# Designing a minibinder for a bacterial acylphosphatase

The target is a bacterial acylphosphatase: MSRIMARVSGIVQGVGFRYFVIRKATAYGLRGYVRNCFDGDVEVEAEGDKLMLEQLIEDLGRGPICAKVKNVETEWFDDEKGYRTFTLET

The starting minibinder is: MSYELSPEARRIMRRAFGEDFLELERRYRRVARRGPNSPEARELYRALIDAADEFAEQENGEPSEELRRRIFRRLRRLLRLAERAAAAQ

All structures and outcomes described here are computed predictions, not laboratory measurements.

Step 1. Problem: Asp53, on the binder's helix 3, hydrogen-bonds to the backbone of target Gly14, Val15 and Gly16, forms a salt bridge with Arg18 and rests against Tyr19. What does Asp53Val do? Solution: It comes out far behind in the prediction, so the starting design remains the running best. No reliable bound arrangement emerges, probably because valine can neither accept hydrogen bonds from the target loop nor pair with arginine.

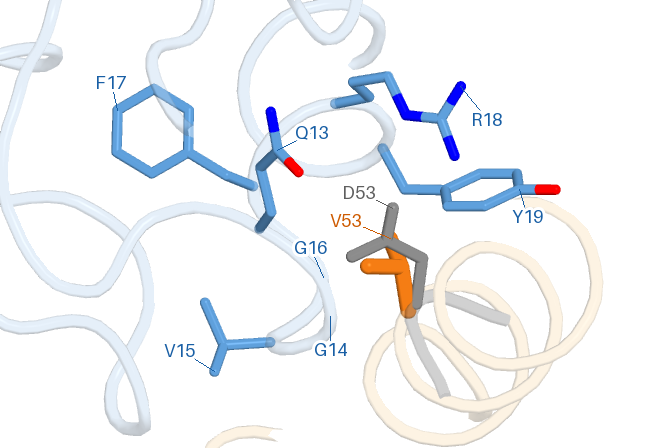
Asp53Val laid onto the earlier design's pose near target Gly14, Val15, Gly16 and Arg18, with the old side chain gray, the new one orange and target residues blue. These views use one predicted model apiece and draw its polar contacts as dashes; the text follows the consensus of the predictions, so the two can differ.

Step 2. Problem: On helix 3, binder Glu54 grazes target Tyr19, while binder Glu57 lies against that ring and pairs with target Arg23. How do Glu54Ser and Glu57Arg fare? Solution: Predicted affinity is lower, and the pair is dropped. The binder's placement becomes uncertain. Arginine may repel target Arg23, though its effect cannot be separated from the serine's.

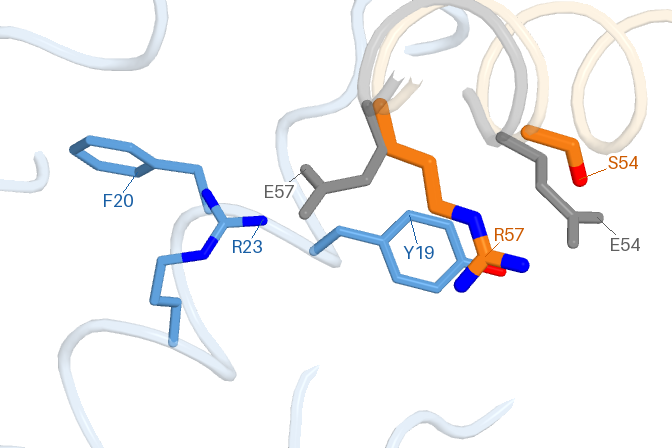
Glu57Arg and Glu54Ser beside target Tyr19, Phe20 and Arg23.

Step 3. Problem: Ser6, in the loop before the binder's helix 1, only brushes target Ile11. What follows from Ser6Asn? Solution: The variant comes out far ahead in the prediction and becomes the running best. Asn6 settles against target Ile11 and hydrogen-bonds to the backbone of Gln13. Its longer amide side chain seems to span a gap that serine cannot.

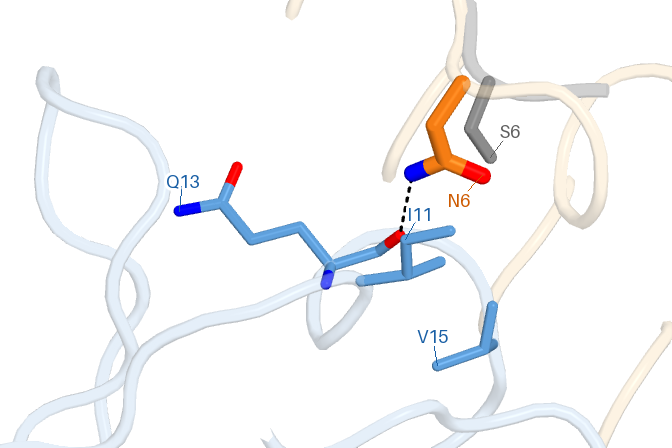
Ser6Asn with target Ile11, Gln13 and Val15.

Step 4. Problem: On helix 3, binder Ala52 sits against target Gly14, and binder Glu57 meets target Tyr19 and Arg23. What happens with Ala52Ser and Glu57Asn? Solution: Predicted affinity is higher, and both substitutions are carried forward. Ser52 adds a hydrogen bond to the Gly14 backbone. Asn57 stays against Tyr19 and trades the Arg23 salt bridge for a hydrogen bond, while binder Glu54 gains one to Tyr19. Compact polar groups plausibly fit well here, but neither substitution can claim the credit alone.

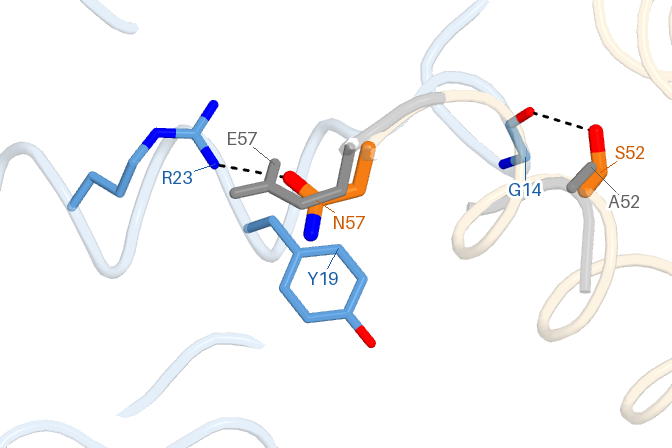
Glu57Asn and Ala52Ser with target Gly14, Tyr19 and Arg23.

Step 5. Problem: On helix 1, binder Glu8 leans on target Ile11, and binder Ile12 covers target Val15 and Cys66. What do Glu8Asp and Ile12Val do? Solution: They fall far behind the running best in the prediction, with no dependable binding position. Each keeps its chemical character but loses a carbon, which suggests that reach matters at one or both sites.

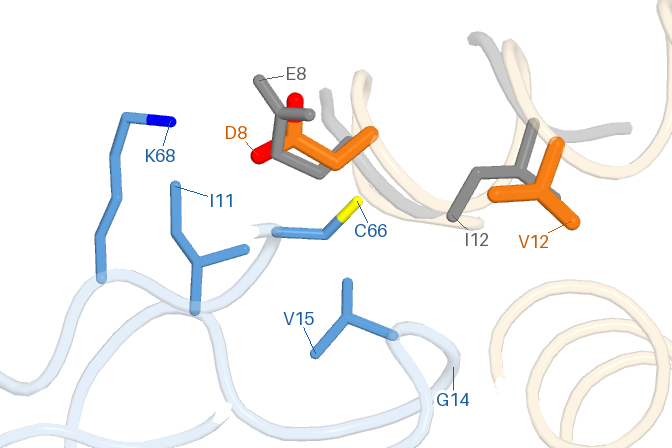
Glu8Asp and Ile12Val near target Ile11, Val15, Cys66 and Lys68.

Step 6. Problem: Met1, at the binder's tip, touches target Phe38, and binder Asp53 holds the backbone of the target's Gly14 loop. How does Met1Val with Asp53Trp compare? Solution: Predicted affinity is much lower, and neither is kept. The complex has no convincing structure. Tryptophan is the likelier cause, since it is bulky and removes the same carboxylate lost in step 1, although Met1Val is not tested alone.

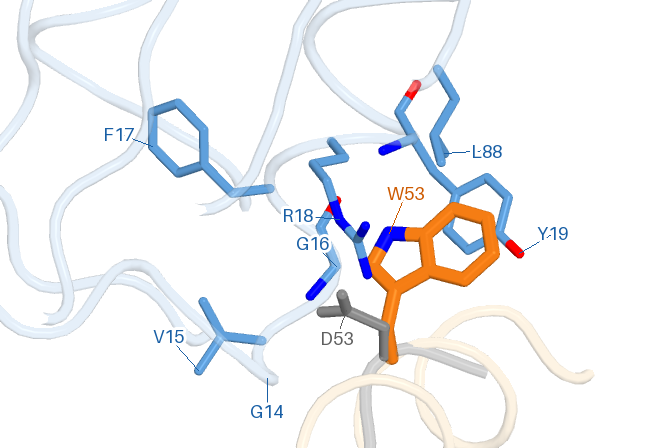
Asp53Trp laid onto the earlier design's pose, with target Gly14 through Tyr19 and Leu88.

Step 7. Problem: Binder Tyr3, in the opening loop, rests on target Phe38, and binder Glu8 on target Ile11. What comes of Tyr3Phe and Glu8Trp? Solution: The prediction puts the pair far behind the running best. Phe3 keeps its contact and Trp8 touches target Ile11 and Lys68, but binder Ile12 loses target Val15. The large indole may displace helix 1, though the missing tyrosine hydroxyl could also matter.

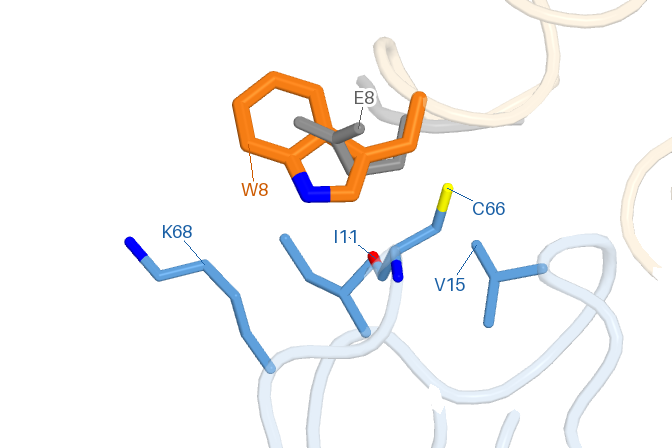
Glu8Trp among target Ile11, Val15, Cys66 and Lys68.

Step 8. Problem: Binder Ala9 on helix 1 and Ile49 on helix 3 both contact target Gly14, and the isoleucine also meets target Gln13. What about Ala9Asn with Ile49Asn? Solution: The variant lands far behind in the prediction and is discarded. It finds no clear seat on the target. Asparagine may crowd the alanine's small space, or bury an unpaired polar group where isoleucine offers a nonpolar surface.

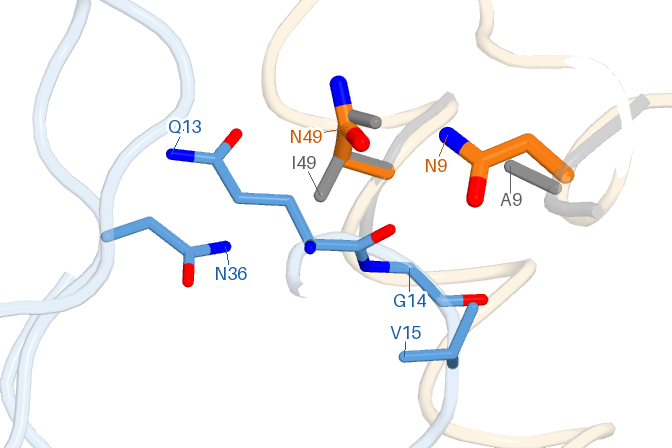
Ile49Asn and Ala9Asn with target Gln13, Gly14, Val15 and Asn36.

Step 9. Problem: Binder Asn6 engages target Ile11 and the Gln13 backbone, while Glu66, on the binder's helix 4, has no lasting target contact. What do Asn6Ser and Glu66Arg bring? Solution: Predicted affinity is far lower, so the running best stands. Ser6 merely skims its neighbours, without the hydrogen bond. Binder Ile12 also loses target Val15, and binder Ile49 loses target Gly14. Undoing step 3 is the most likely explanation.

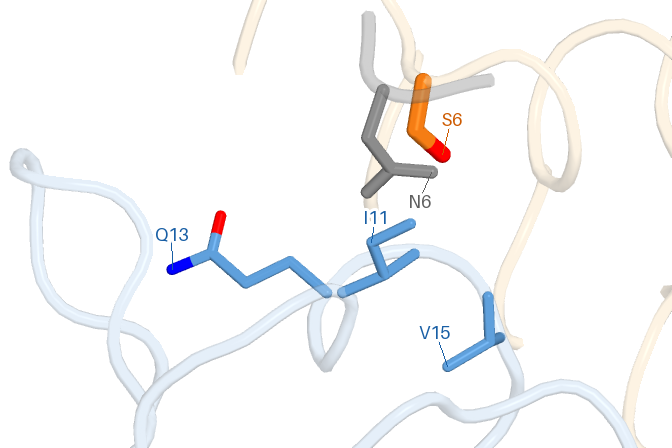
Asn6Ser beside target Ile11, Gln13 and Val15.

Step 10. Problem: On helix 3, binder Glu54 hydrogen-bonds to target Tyr19, and binder Ala56 nestles against target Val15. How do Glu54Lys and Ala56Phe fare? Solution: They come out far behind in the prediction and are dropped. Phe56 reaches target Val15, Ile65 and Cys66, and binder Glu8 now meets Val15 too. However, Lys54 hardly touches Tyr19, binder Ile12 loses Val15, and binder Asn57 loses its bond to target Arg23. The ring may win its contacts by disturbing others, and the charge reversal may add to the cost.

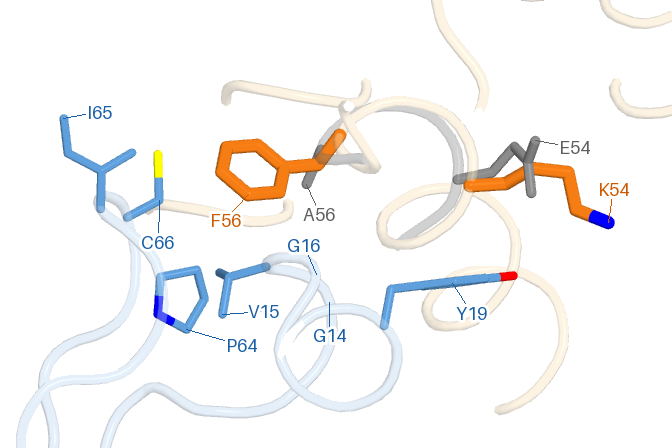
Ala56Phe and Glu54Lys with target Val15, Tyr19, Ile65 and Cys66.

Step 11. Problem: Tyr45, on the binder's helix 3, makes glancing contact with target Gln13. What does Tyr45Arg do? Solution: Predicted affinity is about the same, and the running best is retained. Arg45 grazes target Phe38, while binder Ile49 slips off target Gly14. The position seems too peripheral for this exchange to matter much.

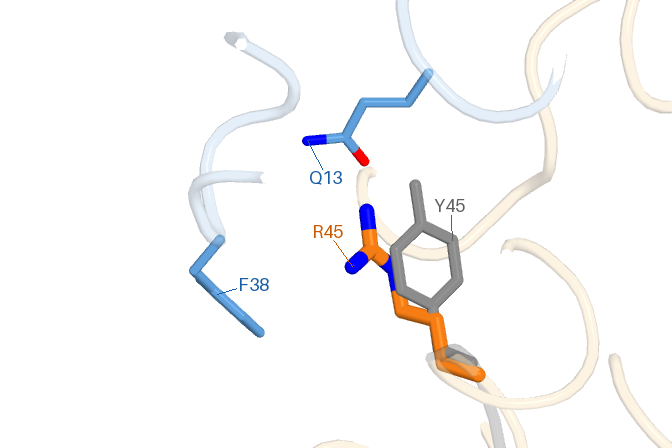
Tyr45Arg with target Gln13 and Phe38.

Step 12. Problem: Binder Met1 lies on target Phe38, and binder Pro7, at the start of helix 1, brushes target Ile11. What follows from Met1Phe and Pro7Phe? Solution: The prediction is roughly level, and neither is adopted. Phe1 keeps the Phe38 contact, Phe7 finds no consistent partner, and binder Glu54 loses its bond to target Tyr19. One hydrophobic side chain apparently stands in for another at the tip.

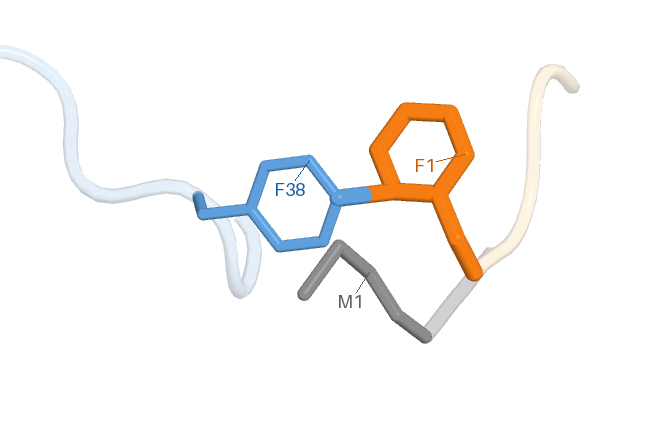
Met1Phe next to target Phe38.

Step 13. Problem: Binder Asn6 bonds to the backbone of target Gln13, and binder Ile49 lies against target Gln13 and Gly14. How does Asn6Ser with Ile49Tyr compare? Solution: It trails the running best by a wide margin in the prediction. Tyr49 keeps both contacts, but Ser6 lacks the hydrogen bond, binder Ala9 leaves Gly14, and binder Glu54 no longer bonds to target Tyr19. Losing Asn6 could account for this, leaving the tyrosine's effect unclear.

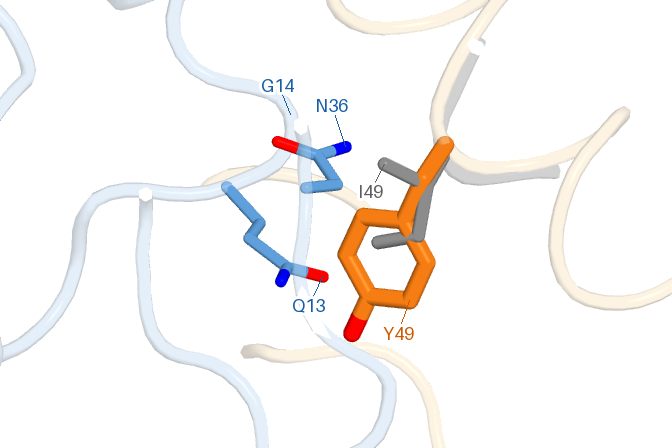
Ile49Tyr with target Gln13, Gly14 and Asn36.

Step 14. Problem: Binder Ala9 touches target Gly14, and binder Glu54 hydrogen-bonds to target Tyr19. What happens with Ala9Asn and Glu54Phe? Solution: Much lower predicted affinity rules the pair out. As in step 8, which shares Ala9Asn, the binder cannot be placed reliably. Crowding at Gly14 is a reasonable suspicion, but neither step isolates it.

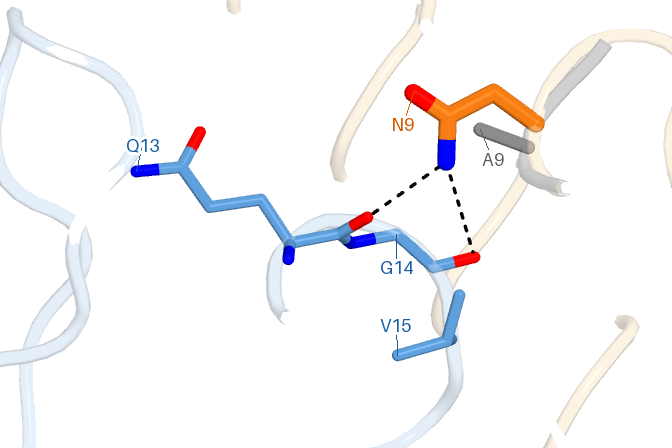
Ala9Asn beside target Gln13, Gly14 and Val15.

Step 15. Problem: Neither binder Phe55 on helix 3 nor Glu66 on helix 4 touches the target consistently. What do Phe55Val and Glu66Arg do? Solution: The pair comes out ahead in the prediction and joins the running best. Neither new residue makes lasting target contact, while binder Ile49 loses target Gly14 and binder Glu54 loses its bond to target Tyr19. The contacts do not explain the gain, which might arise within the binder's own fold.

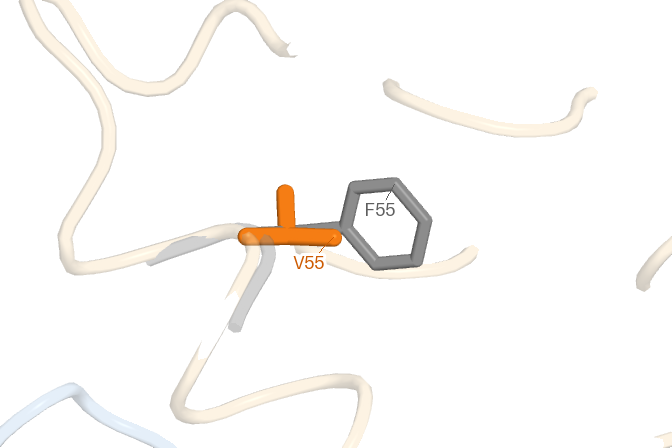
Phe55Val, with no target residue close enough to be drawn.

Step 16. Problem: Binder Ser52 and Asp53 both hydrogen-bond to the backbone of the target's Gly14 loop, and the aspartate pairs with target Arg18. What comes of Ser52Leu and Asp53Glu? Solution: Predicted affinity is far lower, and both are set aside. No trustworthy bound structure results. Leucine replaces a hydroxyl with bulk, and glutamate carries the charge one carbon farther out, so either could spoil a close fit.

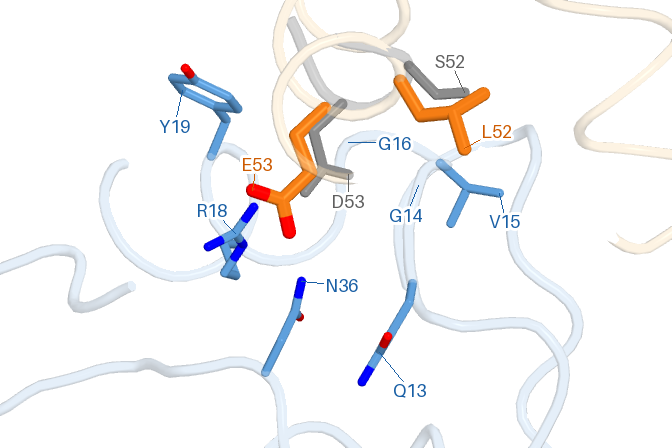
Asp53Glu and Ser52Leu laid onto the earlier design's pose, near target Gly14, Val15, Gly16 and Arg18.

Step 17. Problem: Binder Ser52 sits against target Gly14 and bonds to its backbone. How does Ser52Val fare alone? Solution: It ends up far behind the running best in the prediction, with its position on the target unresolved. Valine cannot make the side-chain hydrogen bond, but neither can the original alanine, which does sit against Gly14. Its branched bulk is therefore probably the larger problem.

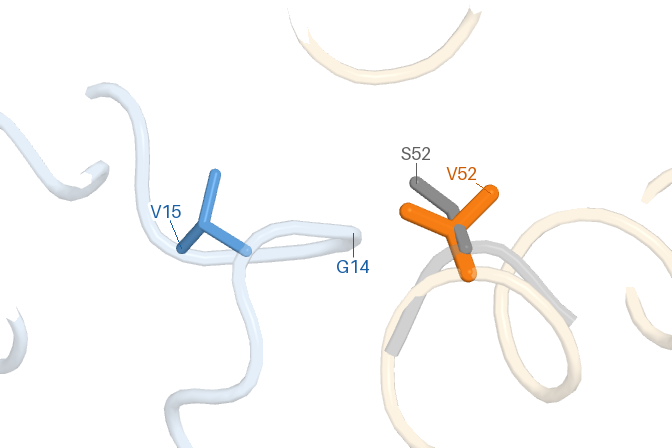
Ser52Val with target Gly14 and Val15.

Step 18. Problem: On helix 3, binder Arg42 lightly touches target Phe38, and binder Asp50 forms a salt bridge with target Arg18. What about Arg42Leu with Asp50Lys? Solution: Predicted affinity is much lower, leaving the running best unchanged. Neither new side chain holds a target contact. Replacing an acid with a positive charge beside Arg18 is the likely cause, although the leucine may contribute.

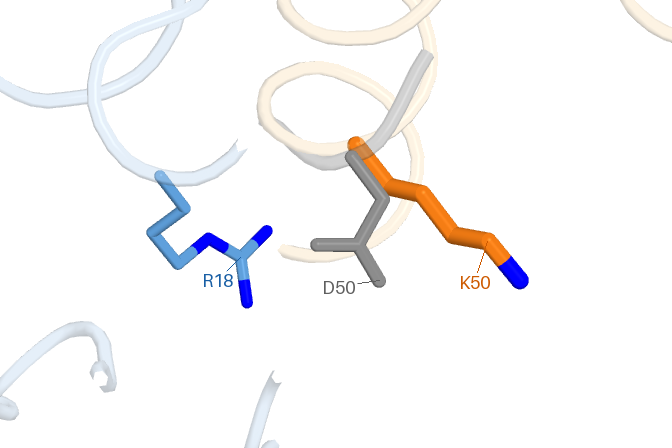
Asp50Lys with target Arg18.

The best design overall comes from step 15 and carries Ser6Asn, Ala52Ser, Phe55Val, Glu57Asn and Glu66Arg. It comes out far ahead of the start in the prediction, and its interface is modelled with confidence.

Its sequence is: MSYELNPEARRIMRRAFGEDFLELERRYRRVARRGPNSPEARELYRALIDASDEVANQENGEPSERLRRRIFRRLRRLLRLAERAAAAQ

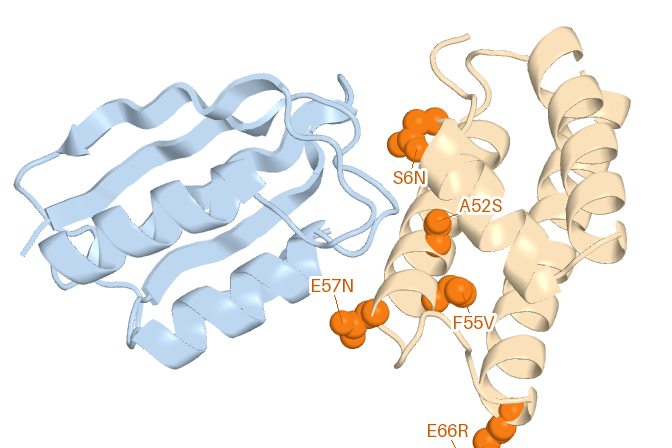
The whole final complex, with the target pale blue, the binder pale orange and the side chains that differ from the start as orange spheres.

Above all, the predictions favor a binder that hydrogen-bonds to the backbone of the target loop from Gln13 to Gly16. Binder Asp53 is central, with a short carboxylate that meets both this backbone and target Arg18. Binder Asn6 reaches the Gln13 backbone where serine falls short, and binder Ser52 offers Gly14 a hydroxyl with little bulk.

Around that core, the favored binder keeps small Ala9 and Ala56 against target Gly14 and Val15, respectively. Its nonpolar Ile12 covers target Val15 and Cys66, its Ile49 meets target Gln13, and its aromatic Tyr3 rests on target Phe38. The target's positive charges get acidic or polar partners: binder Asp50 for Arg18, binder Glu8 for Lys68 and binder Asn57 for Arg23.

The predictions argue most directly against valine at binder position 52 or 53, and against serine at 6. Paired substitutions also suggest, less certainly, avoiding extra bulk at 8, 9, 52, 53 and 56, shorter side chains at 8 and 12, and positive charges at 50, 54 and 57. What this target appears to want is side chains sized closely to its loop, with hydrogen-bonding groups that just reach their partners.